# Fitting an antibody to the surface of NATD1

How can an antibody grip a surface where charged and polar side chains lie among leucines, valines and tyrosines? Covering the nonpolar groups is favorable, but a polar group cut off from water needs a new partner. This site on Protein NATD1, from the willistoni subgroup, poses that problem across helices, strands and loops. Every structure and binding outcome here is computed rather than measured.

Target sequence: MAKKQYPIIQEKRFFYIEIDGIRADLRYSVKDGTMIFWHTNVPEELGGQGVGKALAKVALDYALRNGLFLVIKCQFVQHYIDKYEPQYAKYLIR

Starting antibody Fv: VH: QVQLVQSGAEVKKPGASVKVSCKVSGYDFSYAAIHWVRQAPGKGLEWMGGFSGFVRNAIYAQKFQGRVTMTEDTSTDTAYMELSSLRSEDTAVYYCATLDPVFYLQNDEYPWGQGTLVTVSS VL: QSVVTQPPSVSAAPGQKVTISCSGSSSDTGLLFVSWYQQLPGTAPKLLIYDNNKRASGIPDRFSGSKSGTSATLGITGLQTGDEADYYCGTLDGPPRGRVFGGGTKLTVL

Here is the predicted structure of the unmutated complex.
């Protein structure tokens, strides 16, 4: 049975992943050299698959690669930084 | 497939400006982050800056602040780097490059342009 | 000033293994998204390794990357005379500085 891979896609206001017609997303905005992360929404059907972690990783890495500072309004993304990527803290602003 | 094709070699006098172009094909230019890296003869790679098309943001290495401008023309899929107030130490090969993953593509190609030699001499 | 340091040269015989290090100056230079580039004489740099340890498309598995703390390593096994080149690591620098390359390592295959 072949493994199926699902890409994370960037739109102007969110990153998303779609698995079998069900979508999880991470909402953001960009202003004045800063990327603001507002919400992570992972439907219950997609729970337990690491989808939220994958969204957070892609979104944060995108911001850092593009020289953007971080403002985190999303508790899930803040927890992700604290637990998995504490070195990203130096890019945080308020 | 992604290709970056640069403008030809330039010879400039001290105090002049140079503008190098980098035409991008095989890639949605709106997602491009095009970086500029130079290499003086016999020297290493030196990052000059980058322009991120999707968020329309330019970042310049501190050494070049005030002398460099990086722009894009989405109608021609062309990135530009302009360096002003040229000095002999600006003699180098100038590369445009993708230094980041091409947005959600299934391949791992990060192509560089072929390089543009800029010679600054009196 | 954040500096990323590479040895200026390394050498080994054909068929042997060599490693090339890439070191940051502190945890603040952290070595984020380490990439490794090969530059053959007279050519543009070519990506070998990205995101610390992932091989770029078409790169044979005798090239490998690893990262631990403020140090990253490019490994090359089964050395061939065609591997003689300059090798650079690249990484993010602290905000808002953007990117930095190591000074480069000349590999000689003897």
């Amino acid at each position: 049975m072949a493994k199926k891979q699902y890409p994370i896609i960037q739109e102007k206001r969110f990153f998303y992943i779609e698995i079998d017609g069900i979508r999880a997303d991470l909402r953001y905005s960009v202003k004045d050299g800063t990327m603001i992360f507002w919400h992570t929404n992972v439907p219950e059907e997609l729970g337990g698959q690491g989808v939220g972690k994958a969204l957070a990783k892609v979104a944060l890495d995108y911001a850092l690669r593009n020289g953007l500072f971080l403002v985190i309004k999303c508790q899930f993304v803040q927890h992700y930084i604290d637990k998995y990527e504490p070195q990203y803290a130096k890019y945080l602003i308020r | 497939q992604v290709q970056l094709v640069q403008s030809g070699a330039e010879v400039k006098k001290p105090g002049a400006s140079v503008k190098v172009s980098c035409k991008v094909s095989g890639y949605d230019f709106s997602y491009a982050a095009i970086h500029w890296v130079r290499q003086a003869p016999g020297k290493g790679l030196e990052w000059m800056g980058g322009f991120s098309g999707f968020v329309r943001n330019a970042i310049y290495a501190q050494k070049f602040q005030g002398r460099v401008t990086m722009t894009e023309d989405t109608s021609t899929d062309t990135a530009y780097m302009e360096l002003s107030s040229l000095r002999s130490e600006d003699t180098a090969v100038y590369y445009c490059a993708t230094l980041d993953p091409v947005f959600y593509l299934q391949n791992d190609e990060y192509p560089w342009g072929q390089g543009t030699l800029v010679t600054v001499s009196s | 000033q954040s500096v990323v340091t590479q040895p200026p040269s390394v050498s080994a015989a054909p068929g042997q293994k060599v490693t090339i290090s890439c070191s940051g100056s502190s945890s603040d230079t952290g070595l984020l998204f380490v990439s490794w580039y090969q530059q053959l004489p007279g050519t543009a740099p070519k990506l070998l390794i990205y995101d610390n340890n992932k091989r770029a498309s078409g790169i044979p598995d005798r090239f490998s990357g690893s990262k631990s703390g403020t140090s990253a390593t490019l490994g090359i096994t089964g050395l061939q005379t065609g591997d003689e080149a300059d090798y650079y690591c690249g990484t993010l620098d602290g905000p808002p500085r953007g990117r930095v390359f190591g000074g480069g390592t000349k590999l000689t295959v003897l």

Binder residues are marked VH or VL, and unmarked residues belong to the target. Numbering is sequential along each chain. Each trial is compared with the parent sequence, the best design so far, and mutations are carried forward only where stated.

## VL and the helix bearing Leu64 and Arg65

Will VL D51A let the binder engage the target more strongly?

Result: No, it is predicted to engage far less strongly. VL Asp51 forms a salt bridge with Arg65, and with alanine there the binder has no reliable placement. The carboxylate probably matters because it compensates the arginine's positive charge.

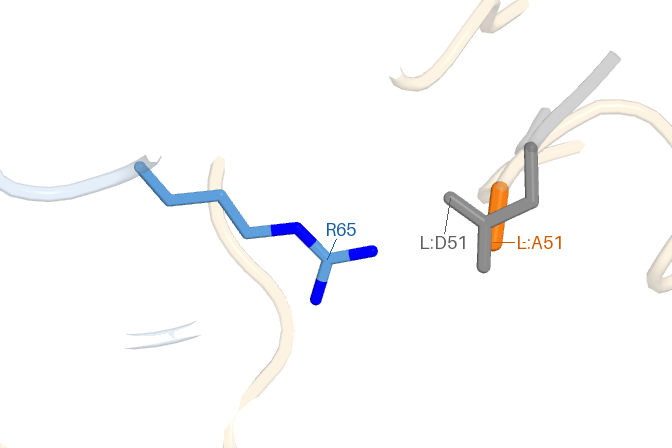
VL D51A beside Arg65, with the old side chain gray, the new one orange and the target's residues blue. Each close-up shows one of several predicted models, with close polar atoms joined by dashes; only those that persist from model to model count as bonds in the text.

Does VL L92E make this binder stickier to the target?

Result: No, far less sticky in the prediction. VL Leu92 rests against Leu64, while the glutamate variant yields no trustworthy complex. Burying a charge against leucine is likely costly.

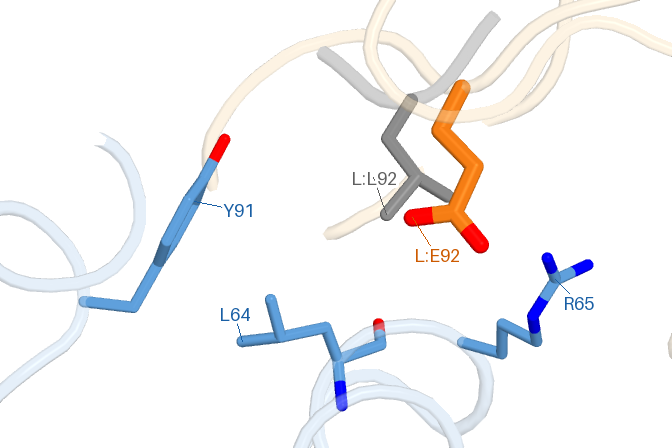
VL L92E with Leu64, Arg65 and Tyr91.

## The Gln10 strand and the helical surface

Which direction does binding move with VH F54V?

Result: Downward, as modelled. VH Phe54 lies across Gln10, Glu11 and Lys12. Valine instead meets Tyr62 and Asn66 as the binder shifts, and VH Tyr31 loses its hydrogen bond to the Gln10 backbone. The broad ring seems to hold the binder along this strand.

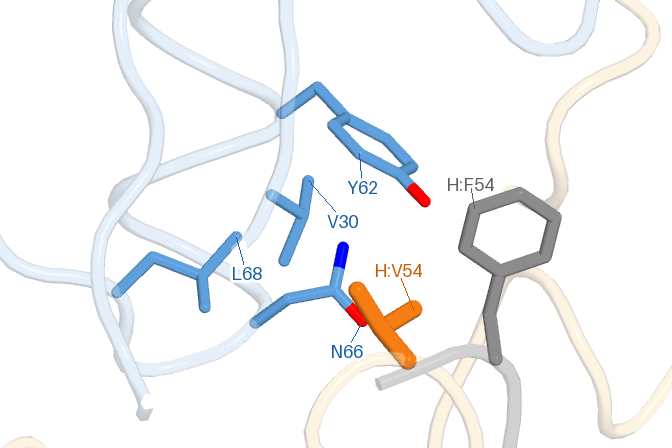
VH F54V with Val30, Tyr62, Asn66 and Leu68, the old binder overlaid on the new pose.

Will VL L32D with VL R99I strengthen engagement?

Result: No, predicted engagement is much weaker. VL Leu32 contacts Tyr88 and Tyr91, and VL Arg99 hydrogen-bonds to the Arg65 backbone. Aspartate suits aromatic faces poorly and isoleucine's side chain cannot donate that bond, so either could be responsible. The variant's own contacts are uncertain.

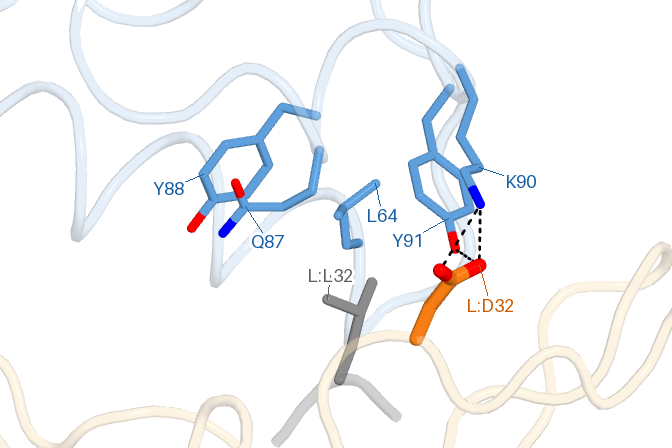
VL L32D near Tyr88, Lys90 and Tyr91.

Do VH F54L and VH D100G make the binder stickier?

Result: No, it is computed to be far less sticky. Leucine leaves the Gln10 stretch for Val30, Tyr62 and Leu68, while glycine gives up the salt bridge from VH Asp100 to Arg65. Hydrogen bonds to Gln10 and Asn66 also disappear. The two mutations' effects cannot be separated.

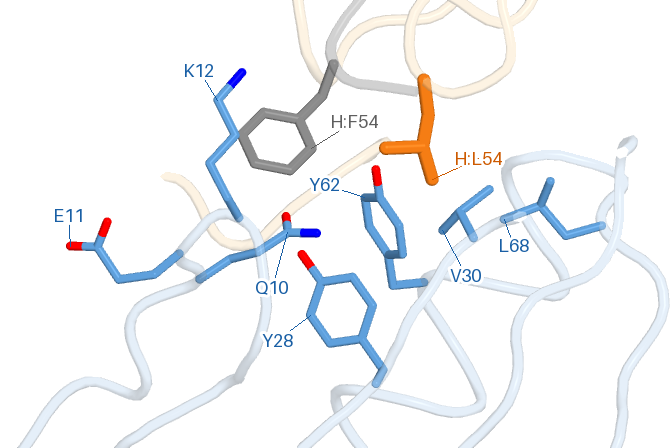
VH F54L with Gln10, Glu11, Lys12, Val30, Tyr62 and Leu68.

## The VH loops around Asn66 and Ile9

Which way does binding move with VH A33N?

Result: Upward, in the prediction. VH Ala33 only grazes Asn66, whereas asparagine reaches it with a hydrogen bond, plausibly satisfying a partly buried amide. VH Phe103 also picks up Ile8. This mutation joins the parent sequence.

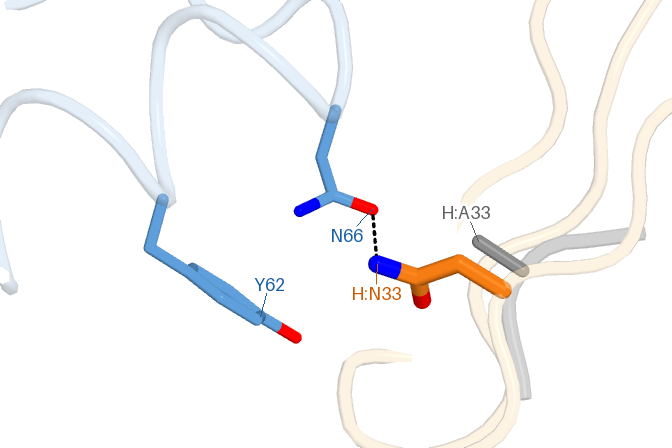
VH A33N beside Tyr62 and Asn66.

Will VH Y104S let the binder hold on more strongly?

Result: No, the modelled hold is far weaker. VH Tyr104 merely brushes Pro7, Ile8 and Ile9, and serine makes no lasting contact. That small local change hardly explains the drop. VH Phe54 also loses Gln10 and Glu11, so the tyrosine may support the interface indirectly.

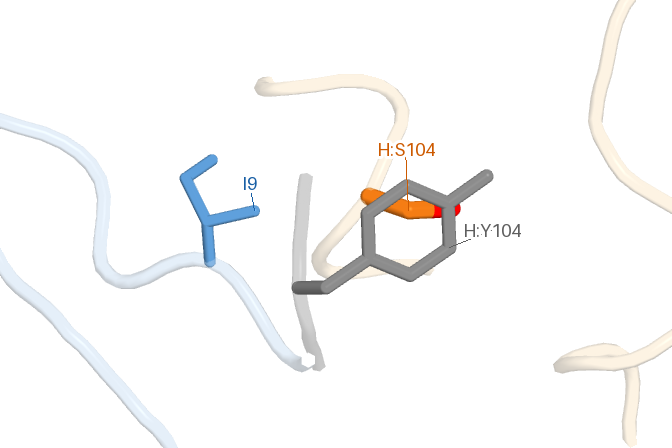
VH Y104S near Ile9, the old binder overlaid on the new pose.

Does VH S52H make the binder stickier?

Result: No, it is expected to be much less sticky. VH Ser52 hydrogen-bonds to Tyr62 and Asn66. Histidine bonds to the Asn66 backbone instead, while VH Asn57 loses its bond to that backbone and VL Asp93 its bond to Tyr91. The ring is probably too bulky here.

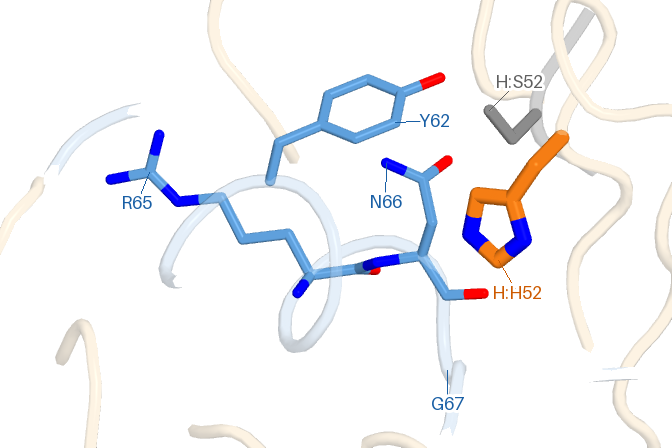
VH S52H among Tyr62, Arg65, Asn66 and Gly67.

## Arg65 and the Gly67 loop

Where does binding go with VL D51Y and VL R99Y?

Result: Sharply downward, as computed. VL Asp51 pairs with the charge of Arg65 and VL Arg99 with its backbone. With both replaced, no dependable binding arrangement emerges. Losing the acid may be enough, given VL D51A.

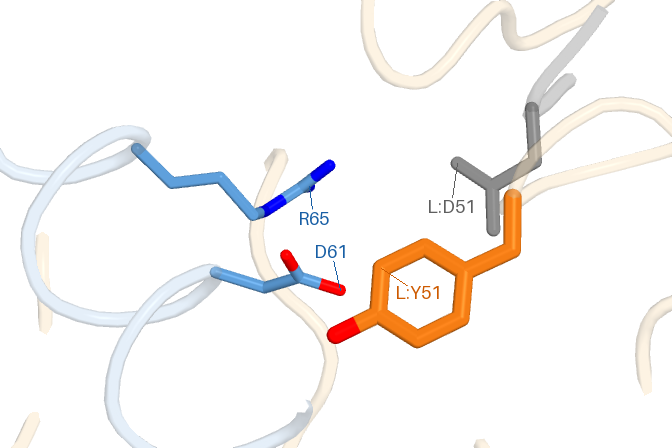
VL D51Y with Asp61 and Arg65.

Will VH I59G with VL R99L strengthen engagement?

Result: No, predicted engagement is far weaker. Glycine removes the side chain that covers Gly67, and leucine cannot reproduce the hydrogen bond to the Arg65 backbone. Where this variant sits is unclear. VL Arg99 looks useful, but these paired mutations do not isolate it.

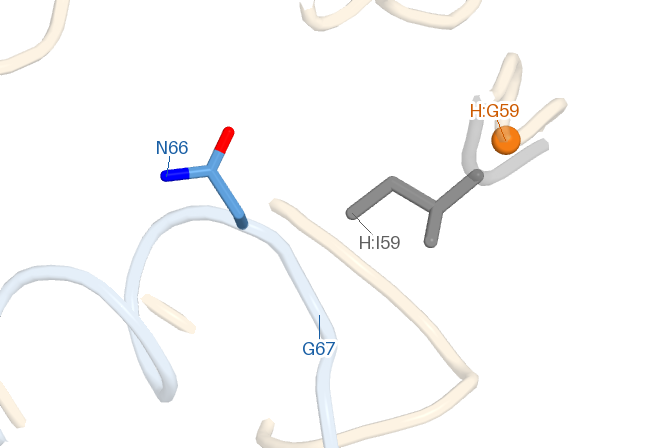
VH I59G beside Asn66 and Gly67.

## The nonpolar patch around Val30, Val58 and Leu68

Do VH N57Y and VH F103Y make the binder stickier?

Result: Yes, stickier in the prediction. VH Tyr57 gives up asparagine's bond to the Asn66 backbone, keeps Leu68 and reaches Gly33. VH Tyr103 retains only Val58, where phenylalanine also touches Ile8, Ile9, Gln10, Phe15 and Tyr62. These contacts do not readily explain the gain, and neither mutation can take sole credit. Both enter the parent sequence.

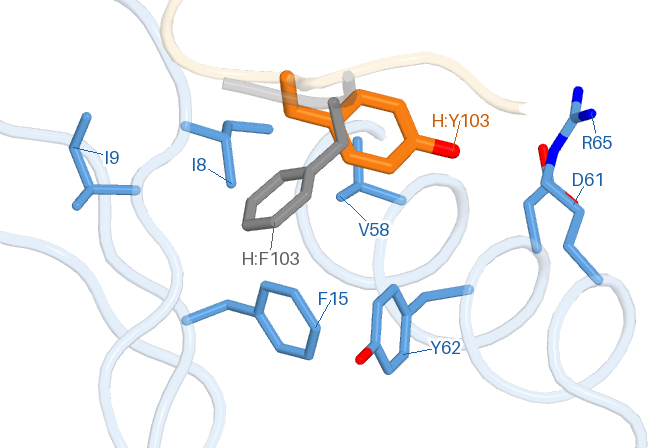
VH F103Y with Ile8, Ile9, Phe15, Val58 and Tyr62.

Which direction does binding move with VH S52A and VH V55I?

Result: Upward, as modelled. Alanine stays against Asn66 without serine's hydrogen bonds, and isoleucine keeps valine's partners, Val30 and Tyr62. VL loses contacts with Gly67, Phe69 and Lys90. A snugger nonpolar fit may outweigh these losses, though each mutation's share is unknown. Both are carried forward.

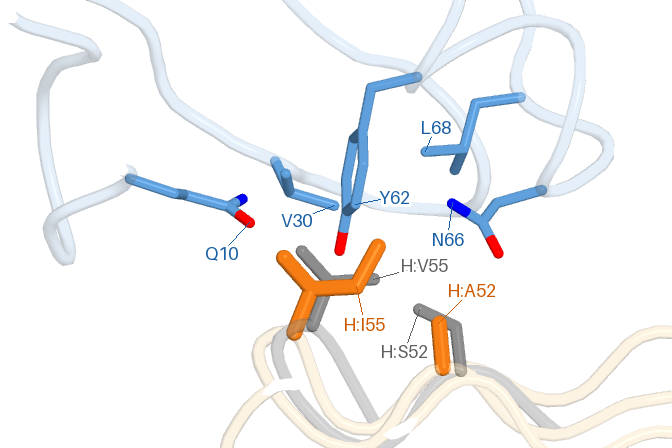
VH V55I and VH S52A with Val30, Tyr62 and Asn66.

## The Gln10–Lys12 stretch, with Arg65 and Asn66

Will VH F54Y let the binder engage more strongly?

Result: No, about as strongly in the prediction. Tyrosine preserves the ring's contacts with Gln10, Glu11 and Lys12 and adds hydrogen bonds to the Gln10 and Lys12 backbones. These may only repay the cost of taking the hydroxyl out of water. The parent sequence keeps phenylalanine.

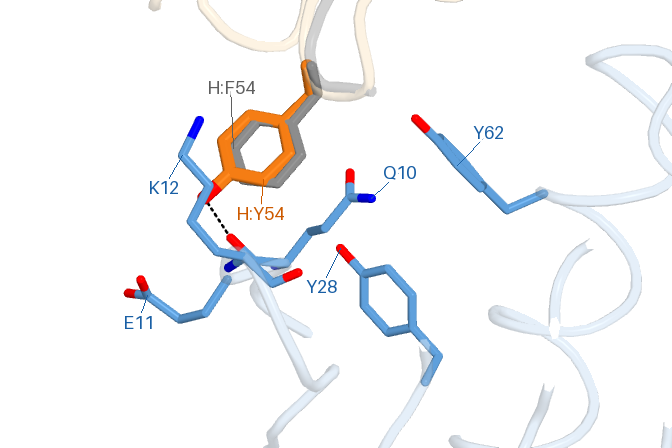
VH F54Y along Gln10, Glu11 and Lys12.

Do VH N33F and VH F54T make the binder stickier?

Result: No, it is computed to be far less sticky. VH Phe33 leans on Arg65 and Asn66 but lacks asparagine's hydrogen bond, and VH Thr54 keeps Gln10 while losing Glu11 and Lys12. Either loss could contribute.

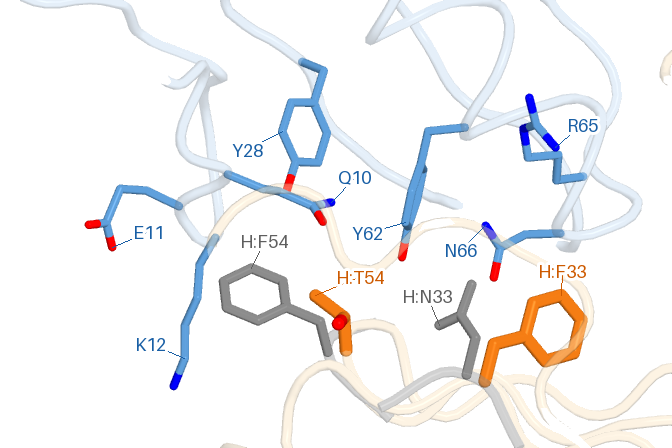
VH F54T and VH N33F with Gln10, Glu11, Lys12, Arg65 and Asn66.

Which way does binding move with VH F54G and VL D51E?

Result: Downward, by prediction. Glutamate preserves the Arg65 salt bridge. Glycine, in place of the ring along the strand, only skims Gln10, Tyr28 and Tyr62, and VH Tyr31 loses its bond to the Gln10 backbone. The missing ring is the likelier cause, although glutamate is untested alone.

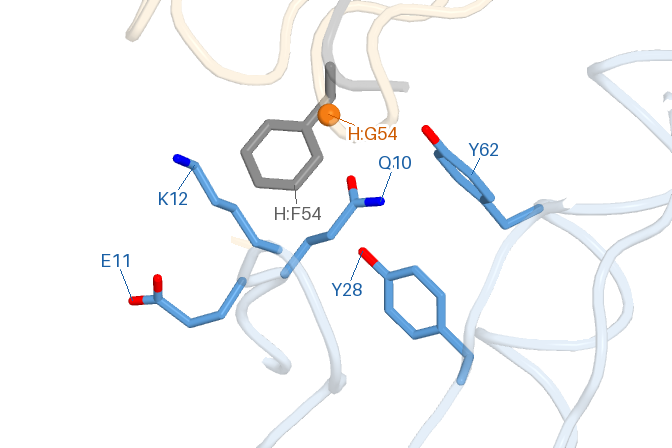
VH F54G with Gln10, Glu11, Lys12, Tyr28 and Tyr62.

## The whole interface

The best design carries VH A33N, S52A, V55I, N57Y and F103Y with VL unchanged, and is predicted to bind far better than the starting antibody.

Final sequence: VH: QVQLVQSGAEVKKPGASVKVSCKVSGYDFSYANIHWVRQAPGKGLEWMGGFAGFIRYAIYAQKFQGRVTMTEDTSTDTAYMELSSLRSEDTAVYYCATLDPVYYLQNDEYPWGQGTLVTVSS VL: QSVVTQPPSVSAAPGQKVTISCSGSSSDTGLLFVSWYQQLPGTAPKLLIYDNNKRASGIPDRFSGSKSGTSATLGITGLQTGDEADYYCGTLDGPPRGRVFGGGTKLTVL

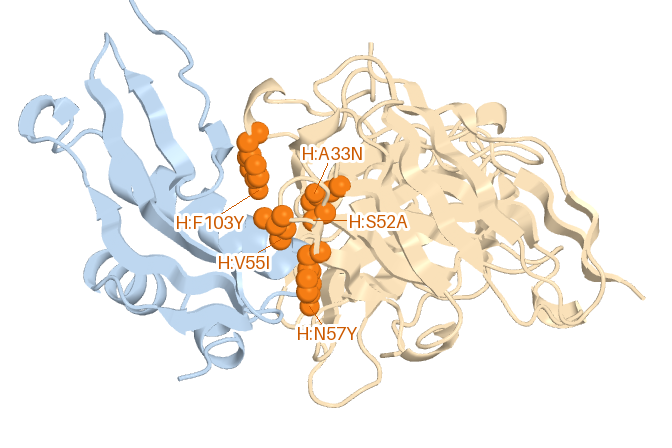
The final complex, with the target pale blue, the binder pale orange and side chains that differ from the start as orange spheres.

The predictions favor a binder that surrounds Arg65, with acids at VL 51 and VH 100 for its charge and arginine at VL 99 for its backbone. Of these, only VL 51 is tested alone. Beside Asn66, they favor a hydrogen-bonding amide at VH 33 and a small side chain at VH 52.

They also favor an aromatic ring at VH 54 along Gln10 to Lys12, leucine at VL 92 against Leu64, and tyrosine at VH 104 despite its light contact. Paired mutations give less direct support to aliphatic side chains at VH 55, VH 59 and VL 32, and to tyrosines at VH 57 and VH 103.

For predicted binding, avoid stripping Arg65 of its partners, placing acids against the nonpolar patches, crowding VH 52, or replacing the rings at VH 54 and VH 104 with small side chains.